User: How does a binder cover a mostly helical surface where greasy side chains lie among charged ones? The target is an HTH iclR-type domain-containing protein from Thermoproteaceae.

Target: MPRRELTMDRLKRELGVQPPKELTDYVKELTAVRNKVINCLRGGGELTVKEISVKTGLPESVVFWHLMTMFKYGLIEAAEKTDDGYYRYRLRGETHG

Starting 90-residue minibinder: SKSLVEFAEFIALLFDGINGMSENSAVVNAYAKFLKDFANAKSKIEQYKYLIEFLEVVIKEAEKLKESELKRILINYLKEVVKALKKKTQ

Folding the sequences together gives this model.
Amino acid sequence: MPRRELTMDRLKRELGVQPPKELTDYVKELTAVRNKVINCLRGGGELTVKEISVKTGLPESVVFWHLMTMFKYGLIEAAEKTDDGYYRYRLRGETHG
Amino acid sequence: SKSLVEFAEFIALLFDGINGMSENSAVVNAYAKFLKDFANAKSKIEQYKYLIEFLEVVIKEAEKLKESELKRILINYLKEVVKALKKKTQ
């Protein structure tokens, strides 16, 4: 998305240090996958790792990684557990209904 | 100010991507502390100092990661950023 590229351009002007292309390319790739996961949760979605994996076609390990990184940094939150002990996840700050 | 928080988030994402599935509580705790401190900062200088603290934790933890090209590139870049930030706090 243009916003992240603009943010790095502003930091270059503010600090005089350009981010290496290897890092920005890597983040673009991670962000594209993360957006697939986020899109499952938009509009009040509350889903498990497995449900997101089925909807996105991404491996469960990839989905789990993105959910855990977003959870660690406060971008998503845990909702209710399923009967077999797996959390459902939802976007923080969205209306859930 | 929002750009500095977005930068910290970008760095956390990069670190976790290189770190893989491994848990690293030091980086997570440093990020949480940074967000709290940044929200309470009273000046741009304080914002820079809090960001430096976070980035130095990330550098320290990144040096423990398995050797890779991305690891080396990240560490070198973060050291340059810290150096630039320190000049801004003079």
């Amino acid at each position: 998305m243009p916003r992240r590229e603009l943010t790095m351009d502003r930091l270059k002007r503010e600090l005089g240090v350009q981010p290496p292309k290897e890092l920005t390319d890597y983040v673009k790739e991670l962000t594209a996958v993360r957006n697939k996961v986020i899109n499952c949760l938009r509009g009040g979605g509350e889903l498990t790792v497995k449900e997101i994996s089925v909807k996105t076609g991404l491996p469960e390990s990839v989905v789990f990684w993105h959910l855990m990184t977003m959870f660690k940094y406060g971008l998503i939150e845990a909702a209710e557990k399923t009967d077999d002990g797996y959390y459902r996840y939802r976007l923080r700050g969205e209306t859930h209904g | 100010s929002k750009s500095l928080v977005e930068f910290a988030e970008f760095i956390a994402l990069l670190f976790d991507g290189i770190n893989g599935m491994s848990e690293n509580s030091a980086v997570v705790n440093a990020y949480a502390k940074f967000l709290k401190d940044f929200a309470n900062a009273k000046s741009k200088i304080e914002q820079y100092k809090y960001l430096i603290e976070f980035l130095e934790v990330v550098i320290k933890e990144a040096e423990k990661l398995k050797e890779s090209e991305l690891k080396r590139i990240l560490i070198n870049y973060l050291k340059e950023v810290v150096k630039a930030l320190k000049k801004k706090t003079q």

Expert: It has to bury nonpolar surface without stranding charges away from water. All structures and outcomes here are computed, not measured. Edited residues belong to the binder, and the partners they touch to the target.

User: L14 rests on target L23, Y26 and V27, and V81 on V17. What's the effect of L14→W with V81→F?

Expert: Strongly negative, as predicted. No reliable complex emerges, so crowding by the larger rings is only a guess.

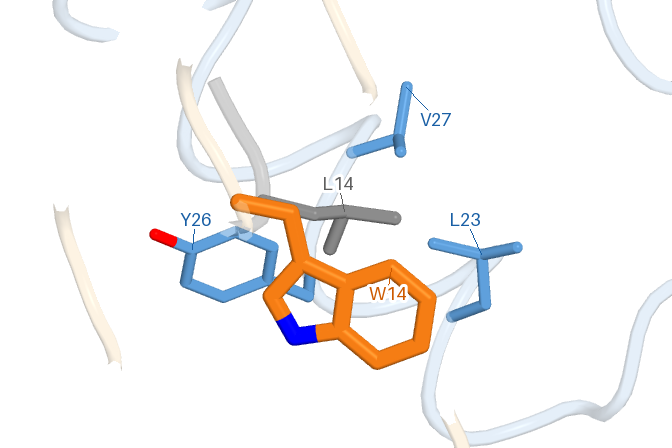
L14→W beside target L23, Y26 and V27, with the old side chain gray, the new orange and target residues blue. The close-ups each come from a single predicted structure, whose polar contacts are dashed; the text follows the consensus of the predictions, so the two can differ.

User: L13 touches target L30 and W65. Should L13→Y with L14→F improve the binder?

Expert: No, expect no meaningful change. Y13 hydrogen-bonds to H66, and F14 meets Y26, V27 and L30. Losses elsewhere may offset the added contacts.

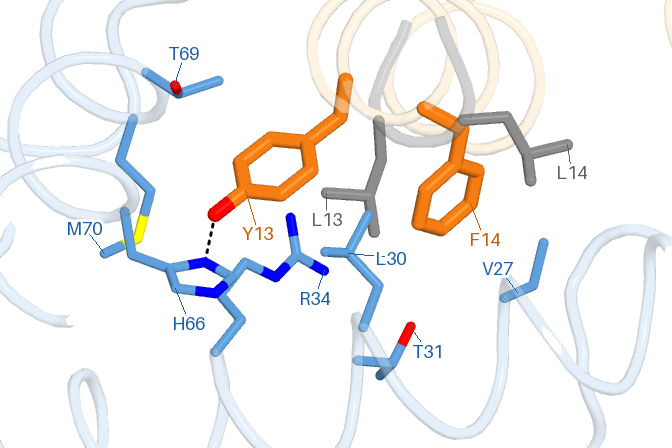
L13→Y and L14→F near target V27, L30 and H66.

User: K44 pairs with target E14, I73 touches P20, E22 and L23, and E80 grazes V17. How do L14→E, K44→Y, I73→R and E80→R alter the interaction?

Expert: It is predicted to be greatly diminished, with no dependable docking. Putting charges into nonpolar contacts at 14 and 73 is a likely cost.

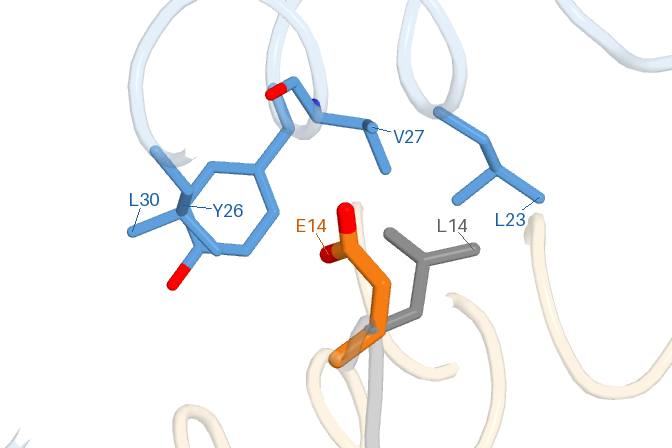
L14→E, overlaid on the parent's pose, by target L23, Y26, V27 and L30.

User: E23 grazes target K72, Y77 covers V17 through P20 and L23, and L85 meets L15. What's the effect of E23→D, I73→V, Y77→R and L85→F?

Expert: Strongly negative in the prediction, which cannot place the binder reliably. Losing the ring against the target's loop may contribute.

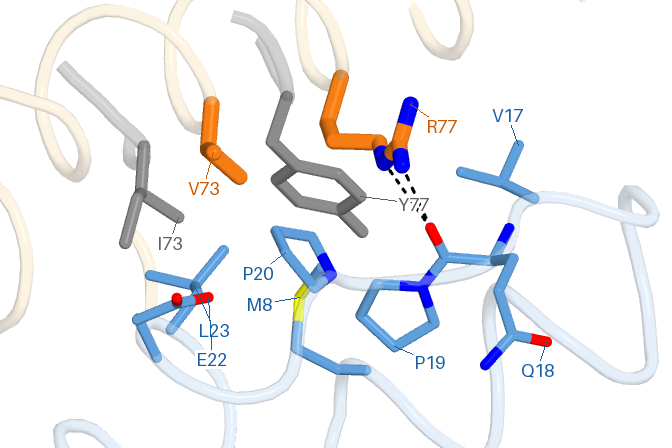
Y77→R and I73→V near target V17 through P20 and L23.

User: E6 hydrogen-bonds to target T7. Should E6→N with K44→N help?

Expert: No, expect much the same binding. N6 keeps that bond, while the salt bridge from 44 disappears and so seems dispensable.

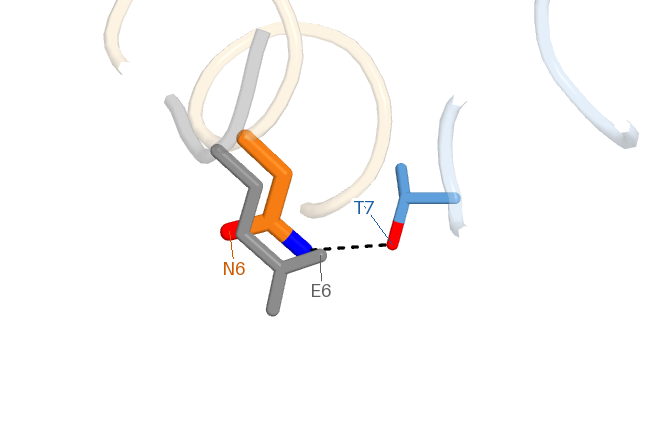
E6→N beside target T7.

User: L70 touches target E22 and Y26, and K88 bonds to E14's backbone. How do E23→N, L70→Y, Y77→F and K88→H alter the interaction?

Expert: They leave the modelled interaction essentially unaltered. Y70 and H88 keep those partners and F77 retains most of the loop, suggesting the hydroxyl at 77 is optional.

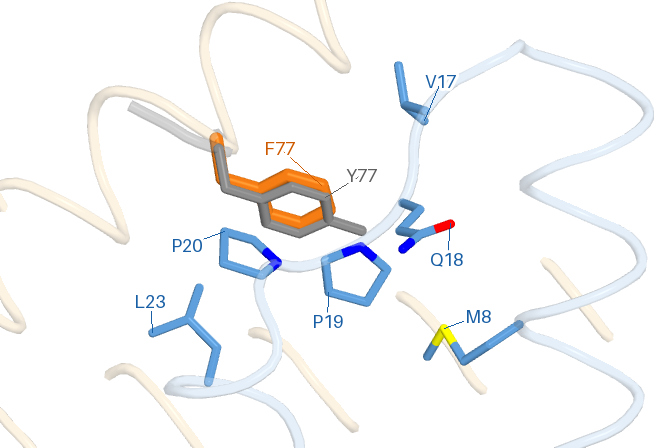
Y77→F against target Q18, P19, P20 and L23.

User: F7 sits against target M8 and L11, and I18 brushes Y26. What's the effect of F7→I with I18→Y?

Expert: Negative, by prediction. The binder's placement becomes uncertain, so contacts cannot explain the decline.

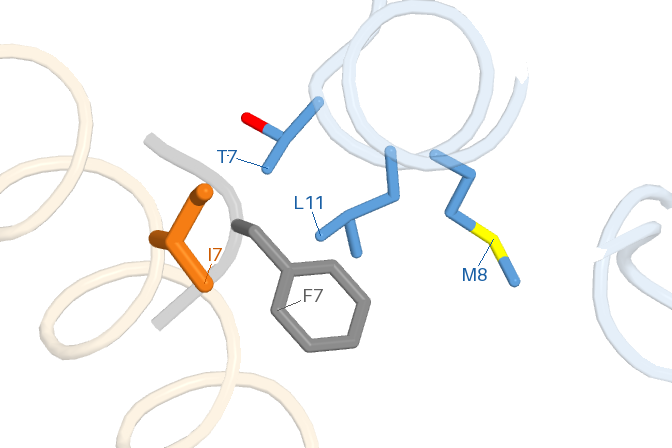
F7→I near target T7, M8 and L11.

User: L4 skims target L11 and E14. Should L4→Y with L70→P improve things?

Expert: No, expect a decline. Y4 gains a hydrogen bond to E14, but P70 leaves the target. Proline, lacking a backbone NH, may also disturb the binder's fourth helix.

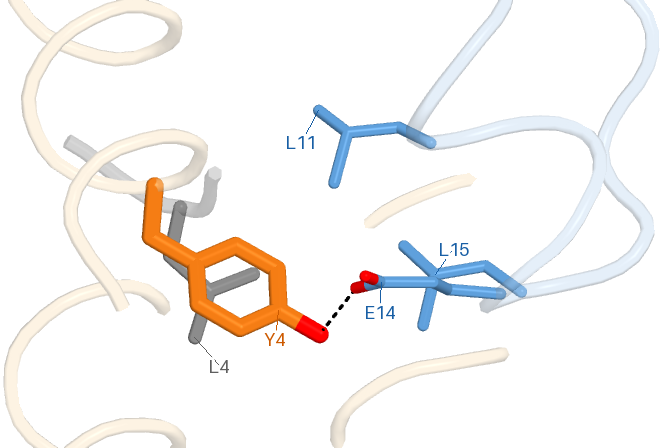
L4→Y beside target L11, E14 and L15.

User: Y31 leans on target Y73. How do L13→P, E23→R, Y31→A and I73→V alter the interaction?

Expert: It is predicted to weaken. P13 hardly reaches the target, A31 loses Y73, V73 loses L23, and R23 brings positive charge beside K72. Any of these could contribute.

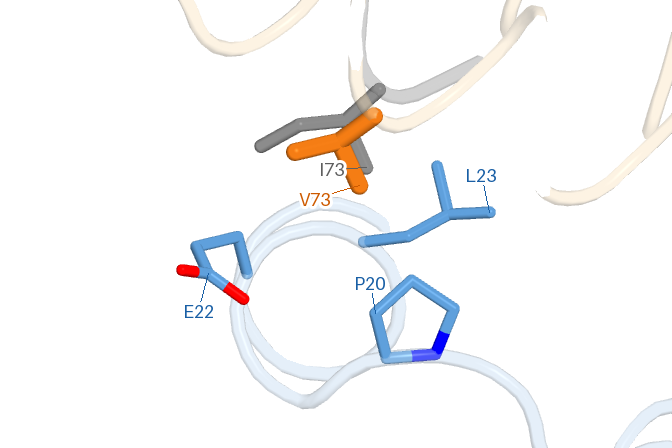
I73→V near target P20, E22 and L23.

User: F10 touches target M8 and V27, and A12 touches Y73. What's the effect of F10→M, A12→P, L14→F and E23→K?

Expert: Negative, as computed. M10, P12 and F14 keep their partners, so contacts explain little. Proline may strain the binder's first helix.

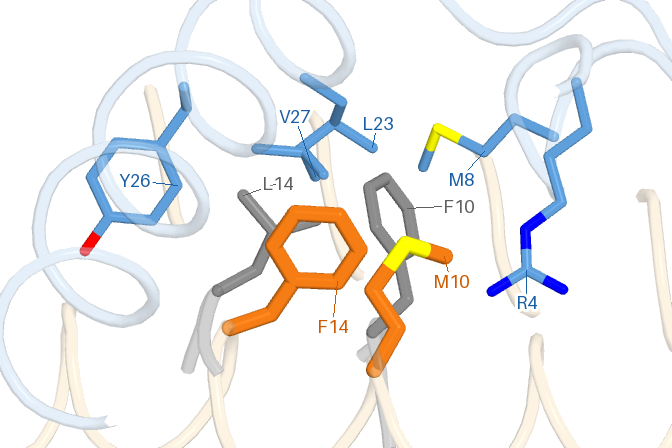
L14→F and F10→M among target M8, L23, Y26 and V27.

User: S3 only brushes target T7, L11 and E14. Should S3→D with F7→L help?

Expert: Yes, improvement is expected, and this mutant becomes the parent sequence. D3 forms a salt bridge with R10, perhaps outweighing repulsion from target E14. L7 keeps M8 and L11, while binder F10 adds R4, P19 and T24. Neither edit can be credited alone.

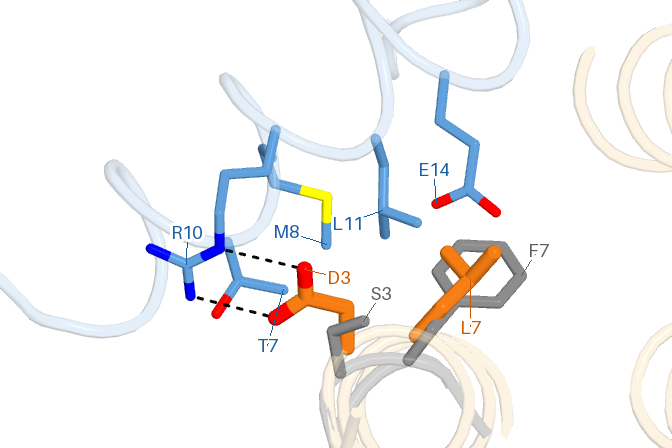
S3→D and F7→L near target M8, R10, L11 and E14.

User: M21, in a loop, touches target F64 and W65. How do D3→W and M21→G alter the interaction?

Expert: The predicted interaction is sharply diminished. W3 lies against the target but loses the salt bridge, and G21 scarcely reaches W65. Both losses plausibly matter.

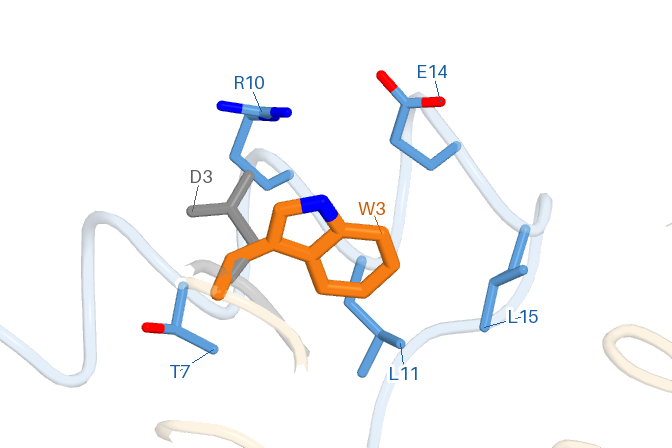
D3→W beside target R10, L11, E14 and L15.

User: D16 bonds to target K72 and Y73, which V28 also touches. What's the effect of F10→I, D16→N, V28→R and Y77→T?

Expert: Strongly negative, as modelled. I10 keeps only V27, T77 only L23, and N16 loses the salt bridge to K72, which R28 still touches. Thinning several contacts together probably adds up.

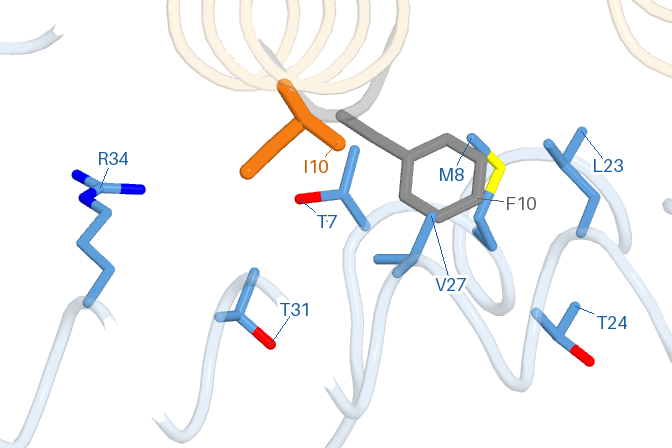
F10→I near target M8, L23, T24 and V27.

User: K2 has no lasting partner. Should K2→Y with F10→L improve the binder?

Expert: No, expect little change. Y2 stays free and L10 keeps only V27. New contacts, including a salt bridge from binder E6 to R10, may compensate.

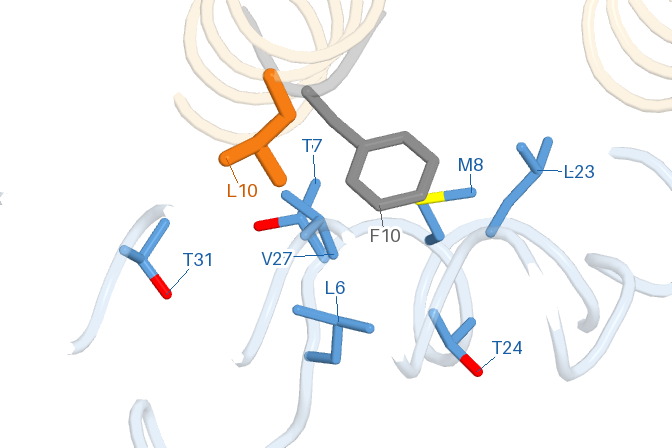
F10→L near target M8, L23, T24 and V27.

User: L14 now touches target L23 and V27, S22 grazes K72, N24 is unengaged, and Y31 meets Y73. How do L14→I, S22→G, N24→D and Y31→K alter the interaction?

Expert: It is predicted to be enhanced, and all four edits enter the parent sequence. I14 adds Y26, D24 pairs with K72, K31 keeps Y73, and G22 has no stable partner. Snugger packing and charge pairing may both help, though neither is isolated.

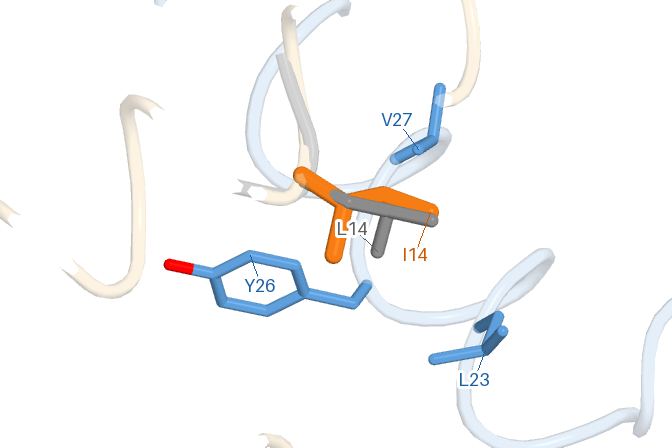
L14→I against target L23, Y26 and V27.

User: F10 bridges target helices, M21 touches W65, Q47 is free and E80 grazes V17. What's the effect of F10→L, M21→P, Q47→E and E80→R?

Expert: Strongly negative, by prediction. R80 bonds to Q18's backbone, but L10 keeps only V27 and binder G20 loses its backbone hydrogen bond to W65. Since F10→L is tolerated earlier, a loop distorted by proline is a reasonable suspect.

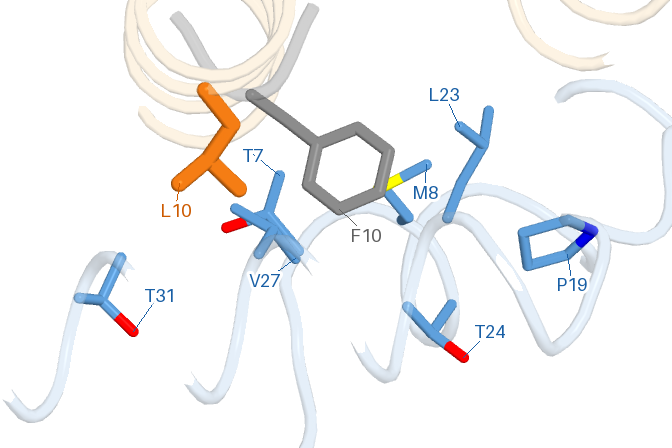
F10→L near target M8, P19, L23 and V27.

User: D3 pairs with target R10, I14 covers L23, Y26 and V27, and K44 and K88 hold E14. Should D3→E, I14→K, K44→N and K88→T help?

Expert: No, expect a steep decline, with no trustworthy binding geometry. K44→N is tolerated earlier, and lysine on the nonpolar patch seems the likeliest cause.

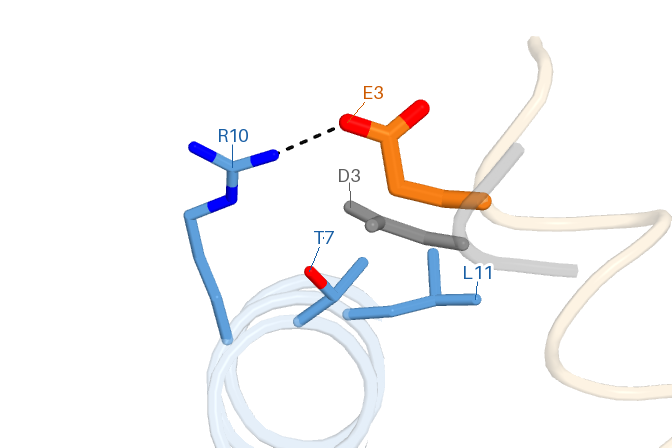
D3→E beside target T7, R10 and L11.

User: Which design comes out best?

Expert: The one carrying S3→D, F7→L, L14→I, S22→G, N24→D and Y31→K, predicted to bind far better than the start: SKDLVELAEFIALIFDGINGMGEDSAVVNAKAKFLKDFANAKSKIEQYKYLIEFLEVVIKEAEKLKESELKRILINYLKEVVKALKKKTQ

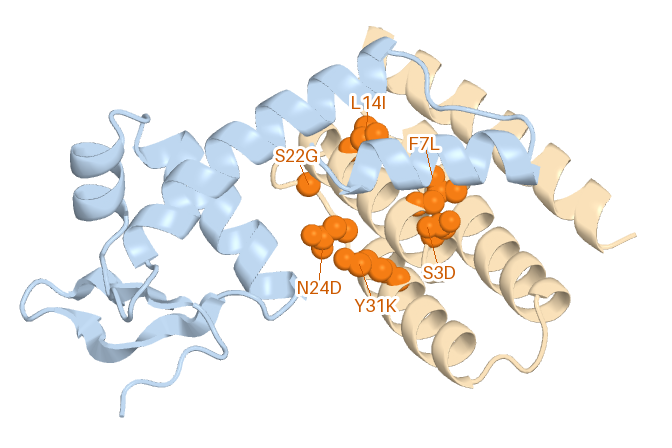
The final complex, with the target pale blue, the binder pale orange and changed side chains as orange spheres.

User: What does this target want from a binder?

Expert: The predictions favor nonpolar side chains at binder 7, 10, 13 and 14, covering target M8, L11, L23, Y26, V27 and L30. They also favor binder I73 and an aromatic ring at 77 against the target's loop, and binder G20 and M21 beside W65. Around these, aspartates suit binder 3, facing R10, and 16 and 24, facing K72.

They disfavor charge or tryptophan at binder 14, loss of the ring at 77, and proline in the contacting helices or at 21, though each warning rests on mutants with several edits.